The target is Neuralized-like protein 2 from Daphnia, possibly a single domain of the full protein.

Target sequence: MALAQMTSCVRFHSHHGSNIVLGENNTVAYRKASFANGLVFSERSLKPGEVFFVKITQTELGWNGHLRLGLTQLDPNTFFDLPLISFDLLPLGQTWVFSIFKPGNEDSEVRLPSEVGSLIGLQYKPYNDLFAHLHLIVDGVDRGVVESDIPYHSKPLYVVADIYGTTKEIQIRQMHEVTSLQTACKAAIMQNIAQKAVGSLPLPKFLKDFLLYR

The binder is a nanobody (VHH) of 126 residues.

Starting sequence: QVQLVESGGGLVQAGGSLRLSCAASGLTFSTYVFAWFRRAPGKEREFVAAIADPYGITYYADSVKGRFTISRDHAKNTVSLQMNSLRPEDTAVYYCAAVDIEKVHDGPDEDEYDYWGQGTRVTVSA

In silico complex, binder last:
């Protein structure tokens, strides 16, 4: 079990922008200079339904841009020449990247947080044999579909991040962070039910104890 | 040969506005970071603002944030500094500077910039 978990751990690919320094067994990416040349990729393609999590661990004042995150069919194993910024990947037609803000898209409820401690997840969910929906998960909450018609069948999808502007460092968080969602769900339940009423719920004792922190 | 030429300086009353322009030639505009620096009488040159990306990457010194706006016009190869709510302490010679994006390290450090204009004088009277 533990070895299988270790071999399934997600890491950053060794192909990255020139201002990136990888650490912690390639689970941390730090931009050492500038605002650009901060592209990183997941070491392996993302599986259907698998969530890729990153935590923003450092920011700096100054440049007003922010982390960009998305999916690409561009294969980092080919070690292709990387552009300065993620926007230069878009003309290739195989990349779907979102900024932490969506300036000029006031209709979108999807706004990635930019502060240290923010946890952001990406997941694609196939809806037919050719295409998938892209979901963003922010601090454990699925924000719904942010992009449709992601082609997942023809080529593998890698996660791409652009450690850009104010964002200085991100850390991959493994799927074990998802157990913290139970704690967030408990908080939401307890906001809507009196603590003394937990005993009346049709739940096993150990779940009632979990809700009461016993 | 890279040339940066500032214009738009002059005398203005406190609370007024000015727009500085920097005409750039001899470079590929989209691959450079452009910045404004200023030198007040008797002081060292200090960073004012920088721009690198037509889609919103900018950097402002705290002393000018909210009052000054840096912008680029790719069609005219110019960088502008709109200065509003001017104060007497904004009195300085303003310099346009440029550096290749690949060479930029911090942005505010004047030693990073390879190309400089001659400067344009701004005087803000009380």
């Amino acid at each position: 079990m533990a070895l299988a978990q270790m071999t399934s751990c997600v890491r950053f690919h060794s192909h990255h922008g020139s201002n990136i320094v990888l650490g912690e067994n390639n689970t941390v990416a730090y931009r050492k200079a500038s605002f650009a040349n901060g592209l990183v990729f997941s070491e392996r393609s993302l599986k259907p339904g698998e969530v890729f999590f990153v935590k923003i661990t450092q920011t700096e004042l100054g440049w007003n841009g922010h982390l960009r995150l998305g999916l690409t069919q561009l294969d980092p194993n080919t070690f292709f020449d990387l552009p300065l910024i993620s926007f230069d990947l878009l003309p290739l037609g195989q990349t779907w990247v979102f900024s932490i803000f969506k300036p000029g898209n006031e209709d979108s409820e999807v706004r990635l947080p930019s502060e240290v401690g923010s946890l952001i997840g990406l997941q694609y969910k196939p809806y037919n044999d050719l295409f998938a929906h892209l979901h963003l998960i922010v601090d454990g909450v699925d924000r719904g579909v942010v992009e449709s018609d992601i082609p997942y069948h023809s080529k593998p999808l890698y996660v791409v991040a652009d450690i850009y502007g104010t964002t200085k460092e991100i850390q991959i968080r493994q799927m074990h962070e998802v157990t913290s969602l139970q704690t967030a769900c408990k908080a939401a339940i307890m906001q809507n039910i009196a603590q003394k009423a937990v005993g009346s719920l049709p739940l096993p004792k150990f779940l009632k104890d979990f809700l009461l922190y016993r | 040969q890279v040339q940066l030429v500032e214009s738009g300086g002059g005398l203005v009353q406190a609370g007024g506005s000015l727009r500085l322009s920097c005409a750039a030639s001899g470079l590929t505009f989209s691959t450079y970071v452009f910045a404004w620096f200023r030198r007040a009488p008797g002081k060292e040159r200090e960073f004012v603002a920088a721009i690198a990306d037509p889609y919103g990457i900018t950097y402002y010194a705290d002393s000018v944030k909210g009052r000054f706006t840096i912008s680029r016009d790719h069609a005219k190869n110019t960088v502008s500094l709109q200065m509003n709510s001017l104060r007497p302490e904004d009195t300085a010679v303003y310099y346009c500077a440029a550096v290749d994006i690949e060479k930029v390290h911090d942005g505010p450090d004047e030693d990073e910039y390879d190309y400089w204009g001659q400067g344009t004088r701004v005087t803000v009277s009380a």

Residues are numbered sequentially along each chain, not by an antibody scheme. The site lies mostly on target loops. The binder's CDR2 lies against target F35, G62, W63, N64 and Y164 and reaches F87 in a helix, while CDR3 meets A33, S34, F35, N37, W63 and L84. Every structure and every effect on binding described here comes from computation, not experiment. Each variant is compared with the working design, the best so far, which is initially the starting sequence.

## Variant 1: Y59V

Y59V likely makes the nanobody a much looser binder. In CDR2, Y59 rests against target G62 and W63, whereas the valine variant has no reliable modelled pose. A short, branched side chain probably cannot cover the surface that the ring does.

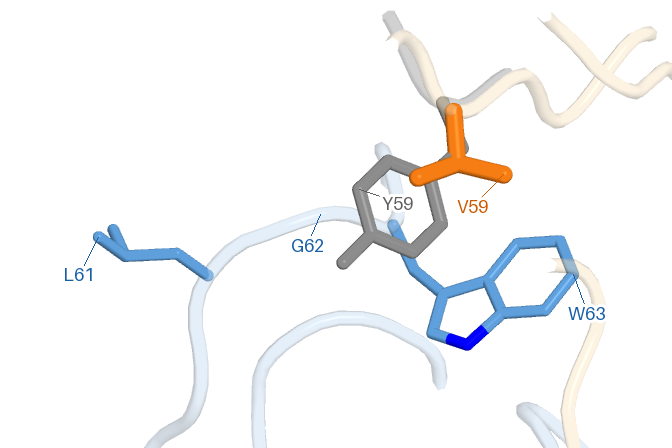
Y59V beside target L61, G62 and W63, with the old side chain in gray, the new one in orange and target residues in blue. Throughout, dashed lines are the polar contacts of just the one model drawn; some don't hold up in repeat predictions, and the text doesn't count them.

## Variant 2: T58D

Per the model, T58D probably leaves recognition of the target intact. Aspartate at this CDR2 position keeps the hydrogen bonds that threonine makes to target N64. Much of that bonding uses the backbone, which may explain the tolerance. The working design keeps T58.

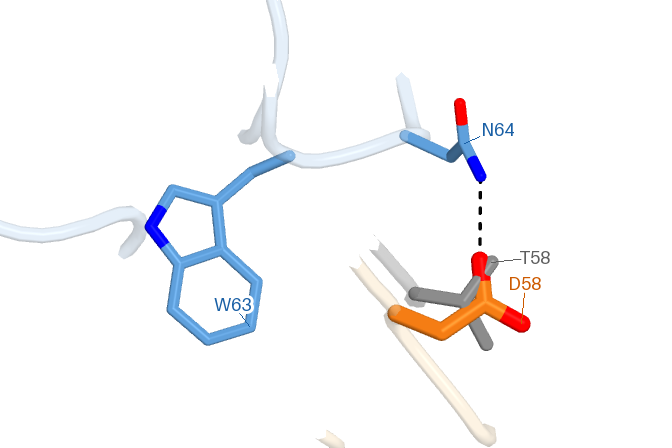
T58D beside target W63 and N64.

## Variant 3: D53K

With D53K, predicted binding worsens sharply. D53 in CDR2 only grazes target I85 and Y164, yet the lysine variant cannot be placed with confidence. Such light contacts do not explain the loss, though a positive charge near target R68 could contribute.

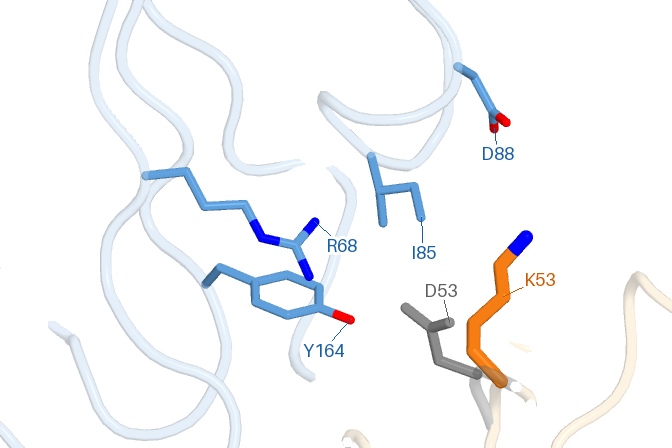
D53K laid onto the earlier design's pose, with target R68, I85, D88 and Y164.

## Variant 4: A50S

The binder is changed by A50S, and a large impairment of binding is predicted. The methyl group of A50 in CDR2 sits against target W63; with serine, no dependable complex emerges. Burying a hydroxyl against the indole may cost more in lost hydration than it returns.

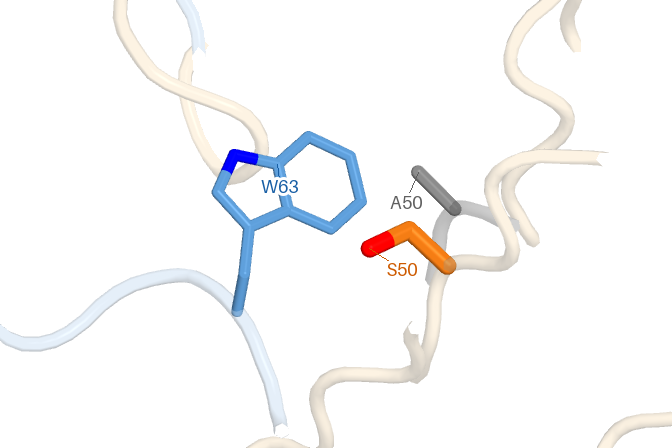
A50S beside target W63.

## Variant 5: Y59E

Y59E is expected to make the binder far looser than the working design. It removes the ring that lies on target G62 and W63 and leaves the pose uncertain. A carboxylate is presumably a poor substitute on this largely nonpolar patch.

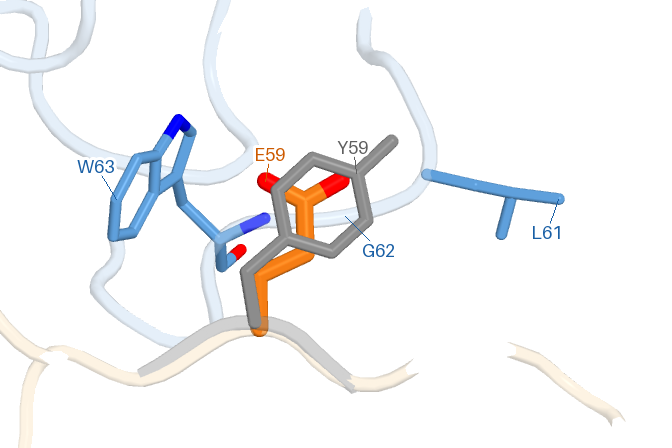
Y59E laid onto the earlier design's pose, with target L61, G62 and W63.

## Variant 6: Y59L

In the model, Y59L probably impairs recognition severely. Leucine is hydrophobic, but it yields no convincing arrangement in place of tyrosine's contact with target G62 and W63. This suggests that the ring's flat shape or reach matters beyond its nonpolar character.

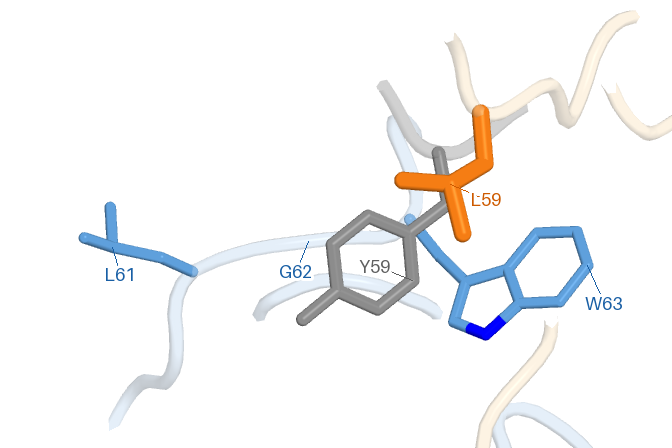
Y59L beside target L61, G62 and W63.

## Variant 7: A52L

Under A52L, computed binding becomes much worse. A52 in CDR2 nestles against target F35 and W63, and the leucine variant has no well-defined placement. There is probably little room for more than a methyl group beside these rings.

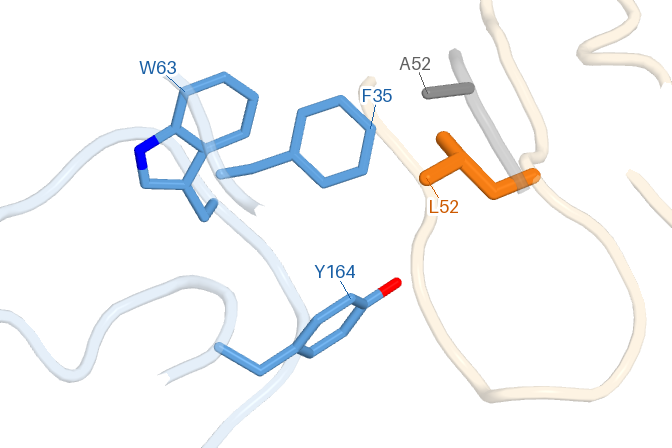
A52L beside target F35, W63 and Y164.

## Variant 8: V104G

CDR3 is changed by V104G, with essentially no net effect on predicted binding. Valine only brushes target S34, and glycine makes no lasting contact; binder H105 also loses its packing against target A33. Valine seems to contribute little, but removing it brings no gain and the mutation is not kept.

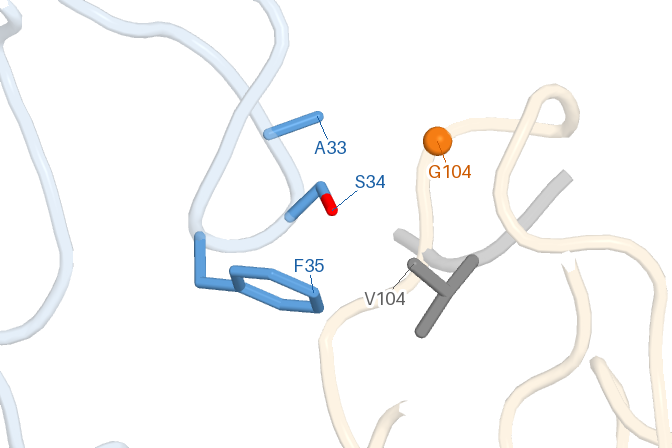
V104G beside target A33, S34 and F35.

## Variant 9: H105T

H105T is predicted to make the binder neither tighter nor looser. This CDR3 position gives up its contact with target A33 but retains the backbone hydrogen bond with S34. The main chain appears to matter more here than the imidazole. H105 stays in the working design.

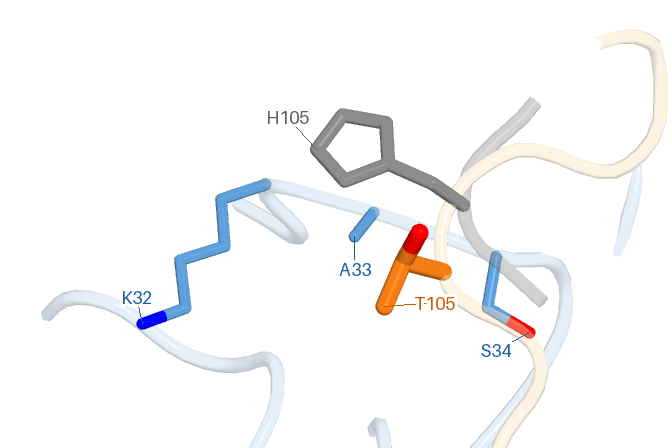
H105T beside target K32, A33 and S34.

## Variant 10: I57H

According to the model, I57H probably impairs recognition greatly. I57 in CDR2 fits among target F35, W63 and Y164, while histidine gives no trustworthy pose. A flat, polar ring likely fills this aromatic cluster less well than a branched hydrocarbon.

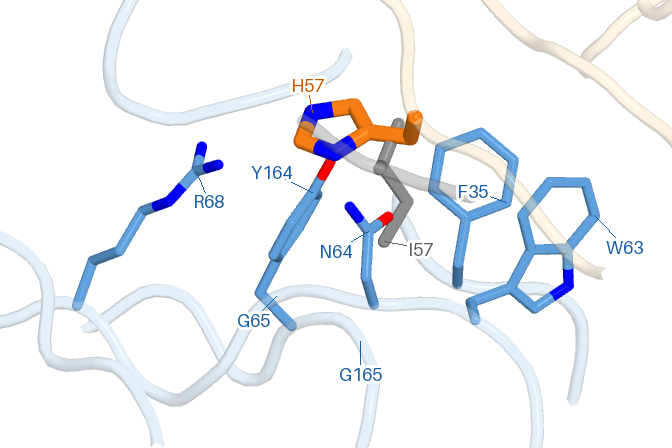
I57H with target residues including F35, W63, N64 and Y164.

## Variant 11: Y59T

With Y59T, modelled binding falls steeply. Tyrosine's contact with target G62 and W63 again gives way to an unresolved pose. Threonine, valine, leucine and glutamate differ widely in polarity, so their shared lack of a large ring is the simplest explanation.

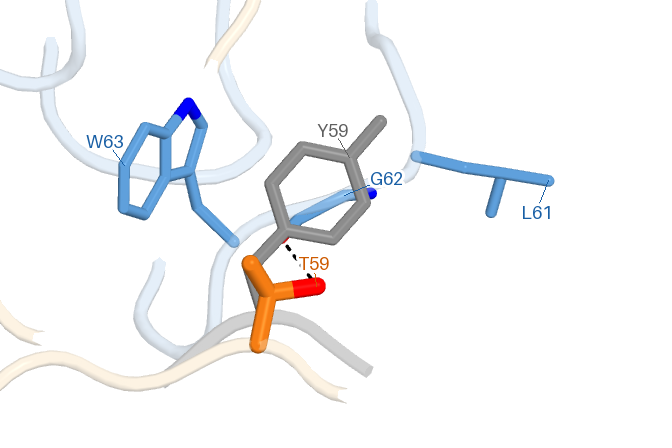
Y59T beside target L61, G62 and W63.

## Variant 12: G107E

The mutation is G107E, and what follows for computed binding is little net change. G107 in CDR3 skims target W63; glutamate finds no stable partner, and binder H105 no longer rests on target A33. The position appears peripheral enough to accept a charge. The working design retains glycine.

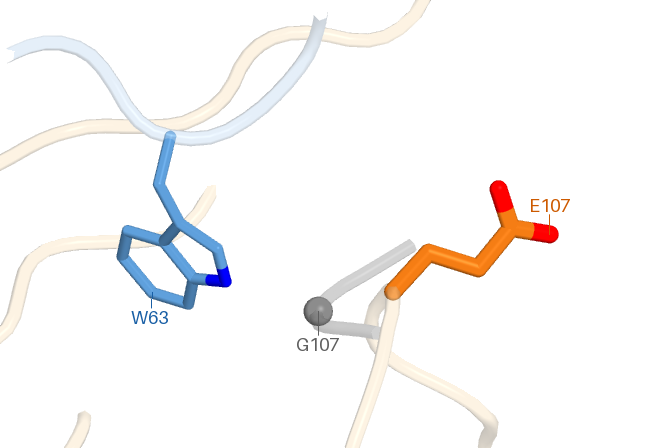
G107E beside target W63.

## Variant 13: V33L

V33L is predicted to make the nanobody a looser binder. V33 in CDR1 has only marginal contact with target W63, and with leucine the binding geometry is uncertain. The contacts offer no clear cause, although the larger side chain might crowd its neighbours.

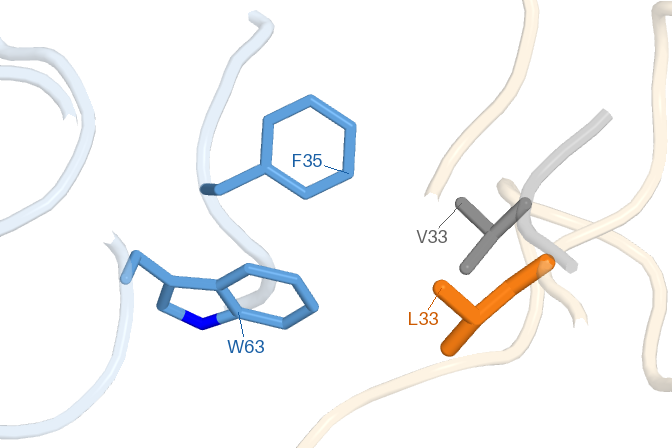
V33L beside target F35 and W63.

## Variant 14: A52R

Per the model, A52R probably does severe harm to recognition. Where alanine fits against target F35 and W63, arginine produces no credible complex. As with leucine, excess bulk is the likely problem, here perhaps compounded by burial of a charge.

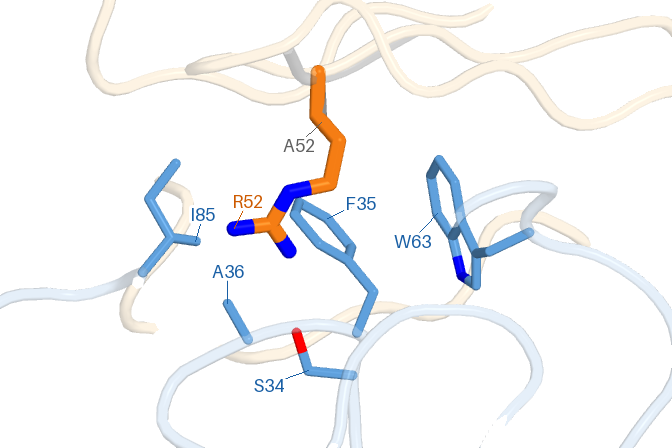
A52R laid onto the earlier design's pose, with target residues including F35, W63 and I85.

## Variant 15: V104L

With V104L, predicted binding improves. Valine scarcely reaches target S34, whereas leucine lies against F35 and W63. Its extra length plausibly brings nonpolar surface from CDR3 onto the rings that CDR2 already engages. This also fits the neutral glycine result, since valine has little contact to lose. V104L joins the working design.

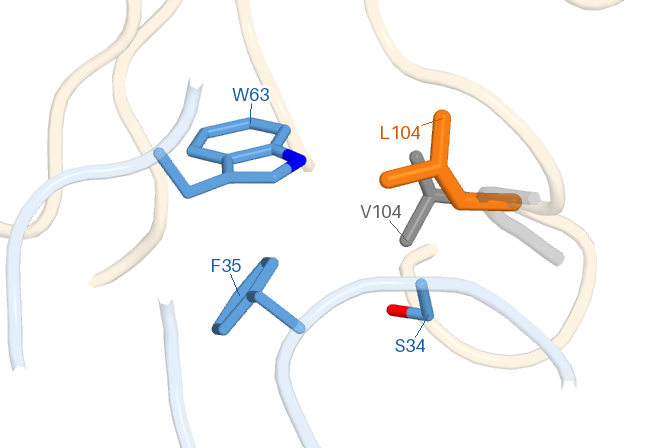
V104L beside target S34, F35 and W63.

## Variant 16: E102I

The working design is changed by E102I, and impaired binding is the computed result. E102 in CDR3 hydrogen-bonds to target N37, while isoleucine holds no persistent contact. The loss probably reflects a polar interaction removed with no packing in return. E102 is retained.

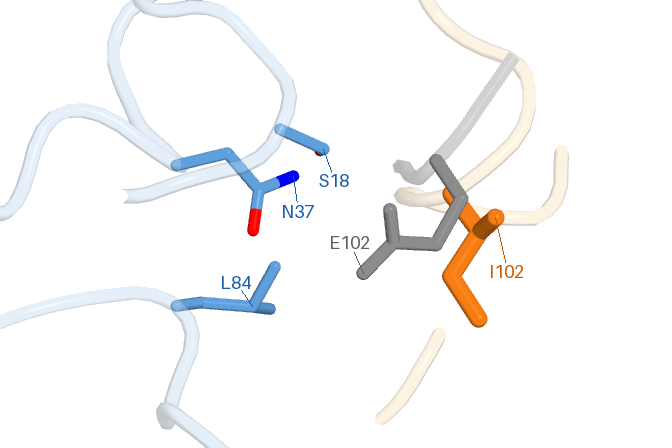
E102I beside target S18, N37 and L84.

## Variant 17: A50F

A50F is expected to make the binder much looser than the working design. Alanine sits directly against target W63, and the phenylalanine variant settles into no reliable pose, probably because its ring does not fit. Together with the serine result, this suggests that position 50 needs to be both small and nonpolar.

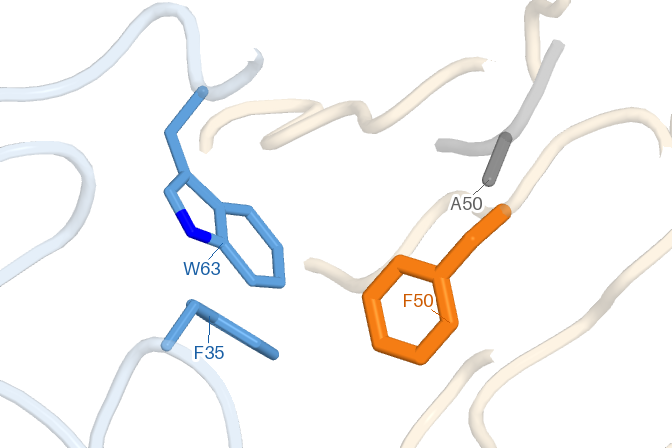
A50F beside target F35 and W63.

## Variant 18: Y55E

Per the model, Y55E probably enhances recognition of the target. In the working design, Y55 in CDR2 lies against target I85 and F87 and hydrogen-bonds to D88. Glutamate keeps the I85 contact and trades the others for a salt bridge with target R68 and a hydrogen bond to Y164. Elsewhere, binder P54 gains packing against target I85, and binder I101 loses it against F35.

A carboxylate can both pair with arginine and accept a hydrogen bond from tyrosine, which plausibly outweighs the lost ring contacts. Y55E is carried forward.

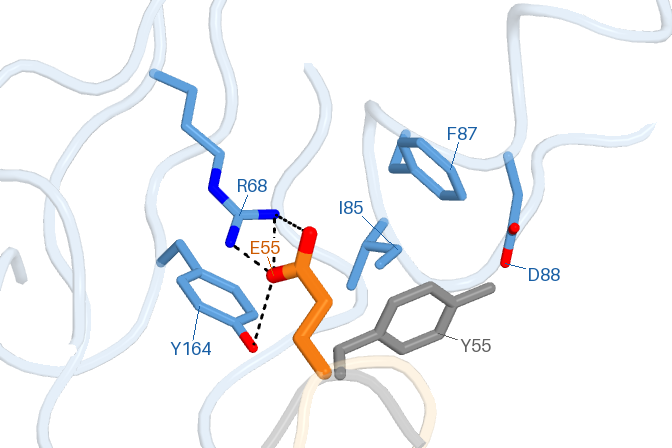
Y55E beside target R68, I85, F87, D88 and Y164.

## The resulting design

The best design overall is Y55E/V104L. Its predicted binding is far better than that of the starting design, with moderate confidence in the modelled interface.

Final sequence: QVQLVESGGGLVQAGGSLRLSCAASGLTFSTYVFAWFRRAPGKEREFVAAIADPEGITYYADSVKGRFTISRDHAKNTVSLQMNSLRPEDTAVYYCAAVDIEKLHDGPDEDEYDYWGQGTRVTVSA

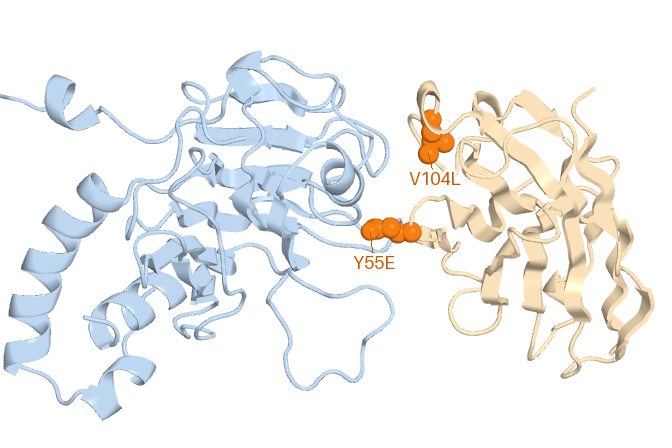
The whole final complex, with the target in pale blue, the binder in pale orange and the side chains changed by Y55E/V104L as orange spheres.

## What this target wants

The predictions favor closely fitted nonpolar side chains around target F35 and W63. On the binder, that means alanines at 50 and 52, a branched hydrophobe at 57, an aromatic ring at 59, and a side chain with leucine's reach at 104.

Around that core, they favor specific polar partners: glutamate at binder position 55 for target R68 and Y164, and glutamate at 102 for target N37. Binder positions 58 and 105 make backbone hydrogen bonds to target N64 and S34, respectively. These positions, like 107, each tolerate the one substitution tried.

The predictions argue against added bulk at binder positions 33, 50 and 52, polar replacements at 50 and 57, lysine at 53, loss of the ring at 59, and a purely hydrophobic side chain at 102.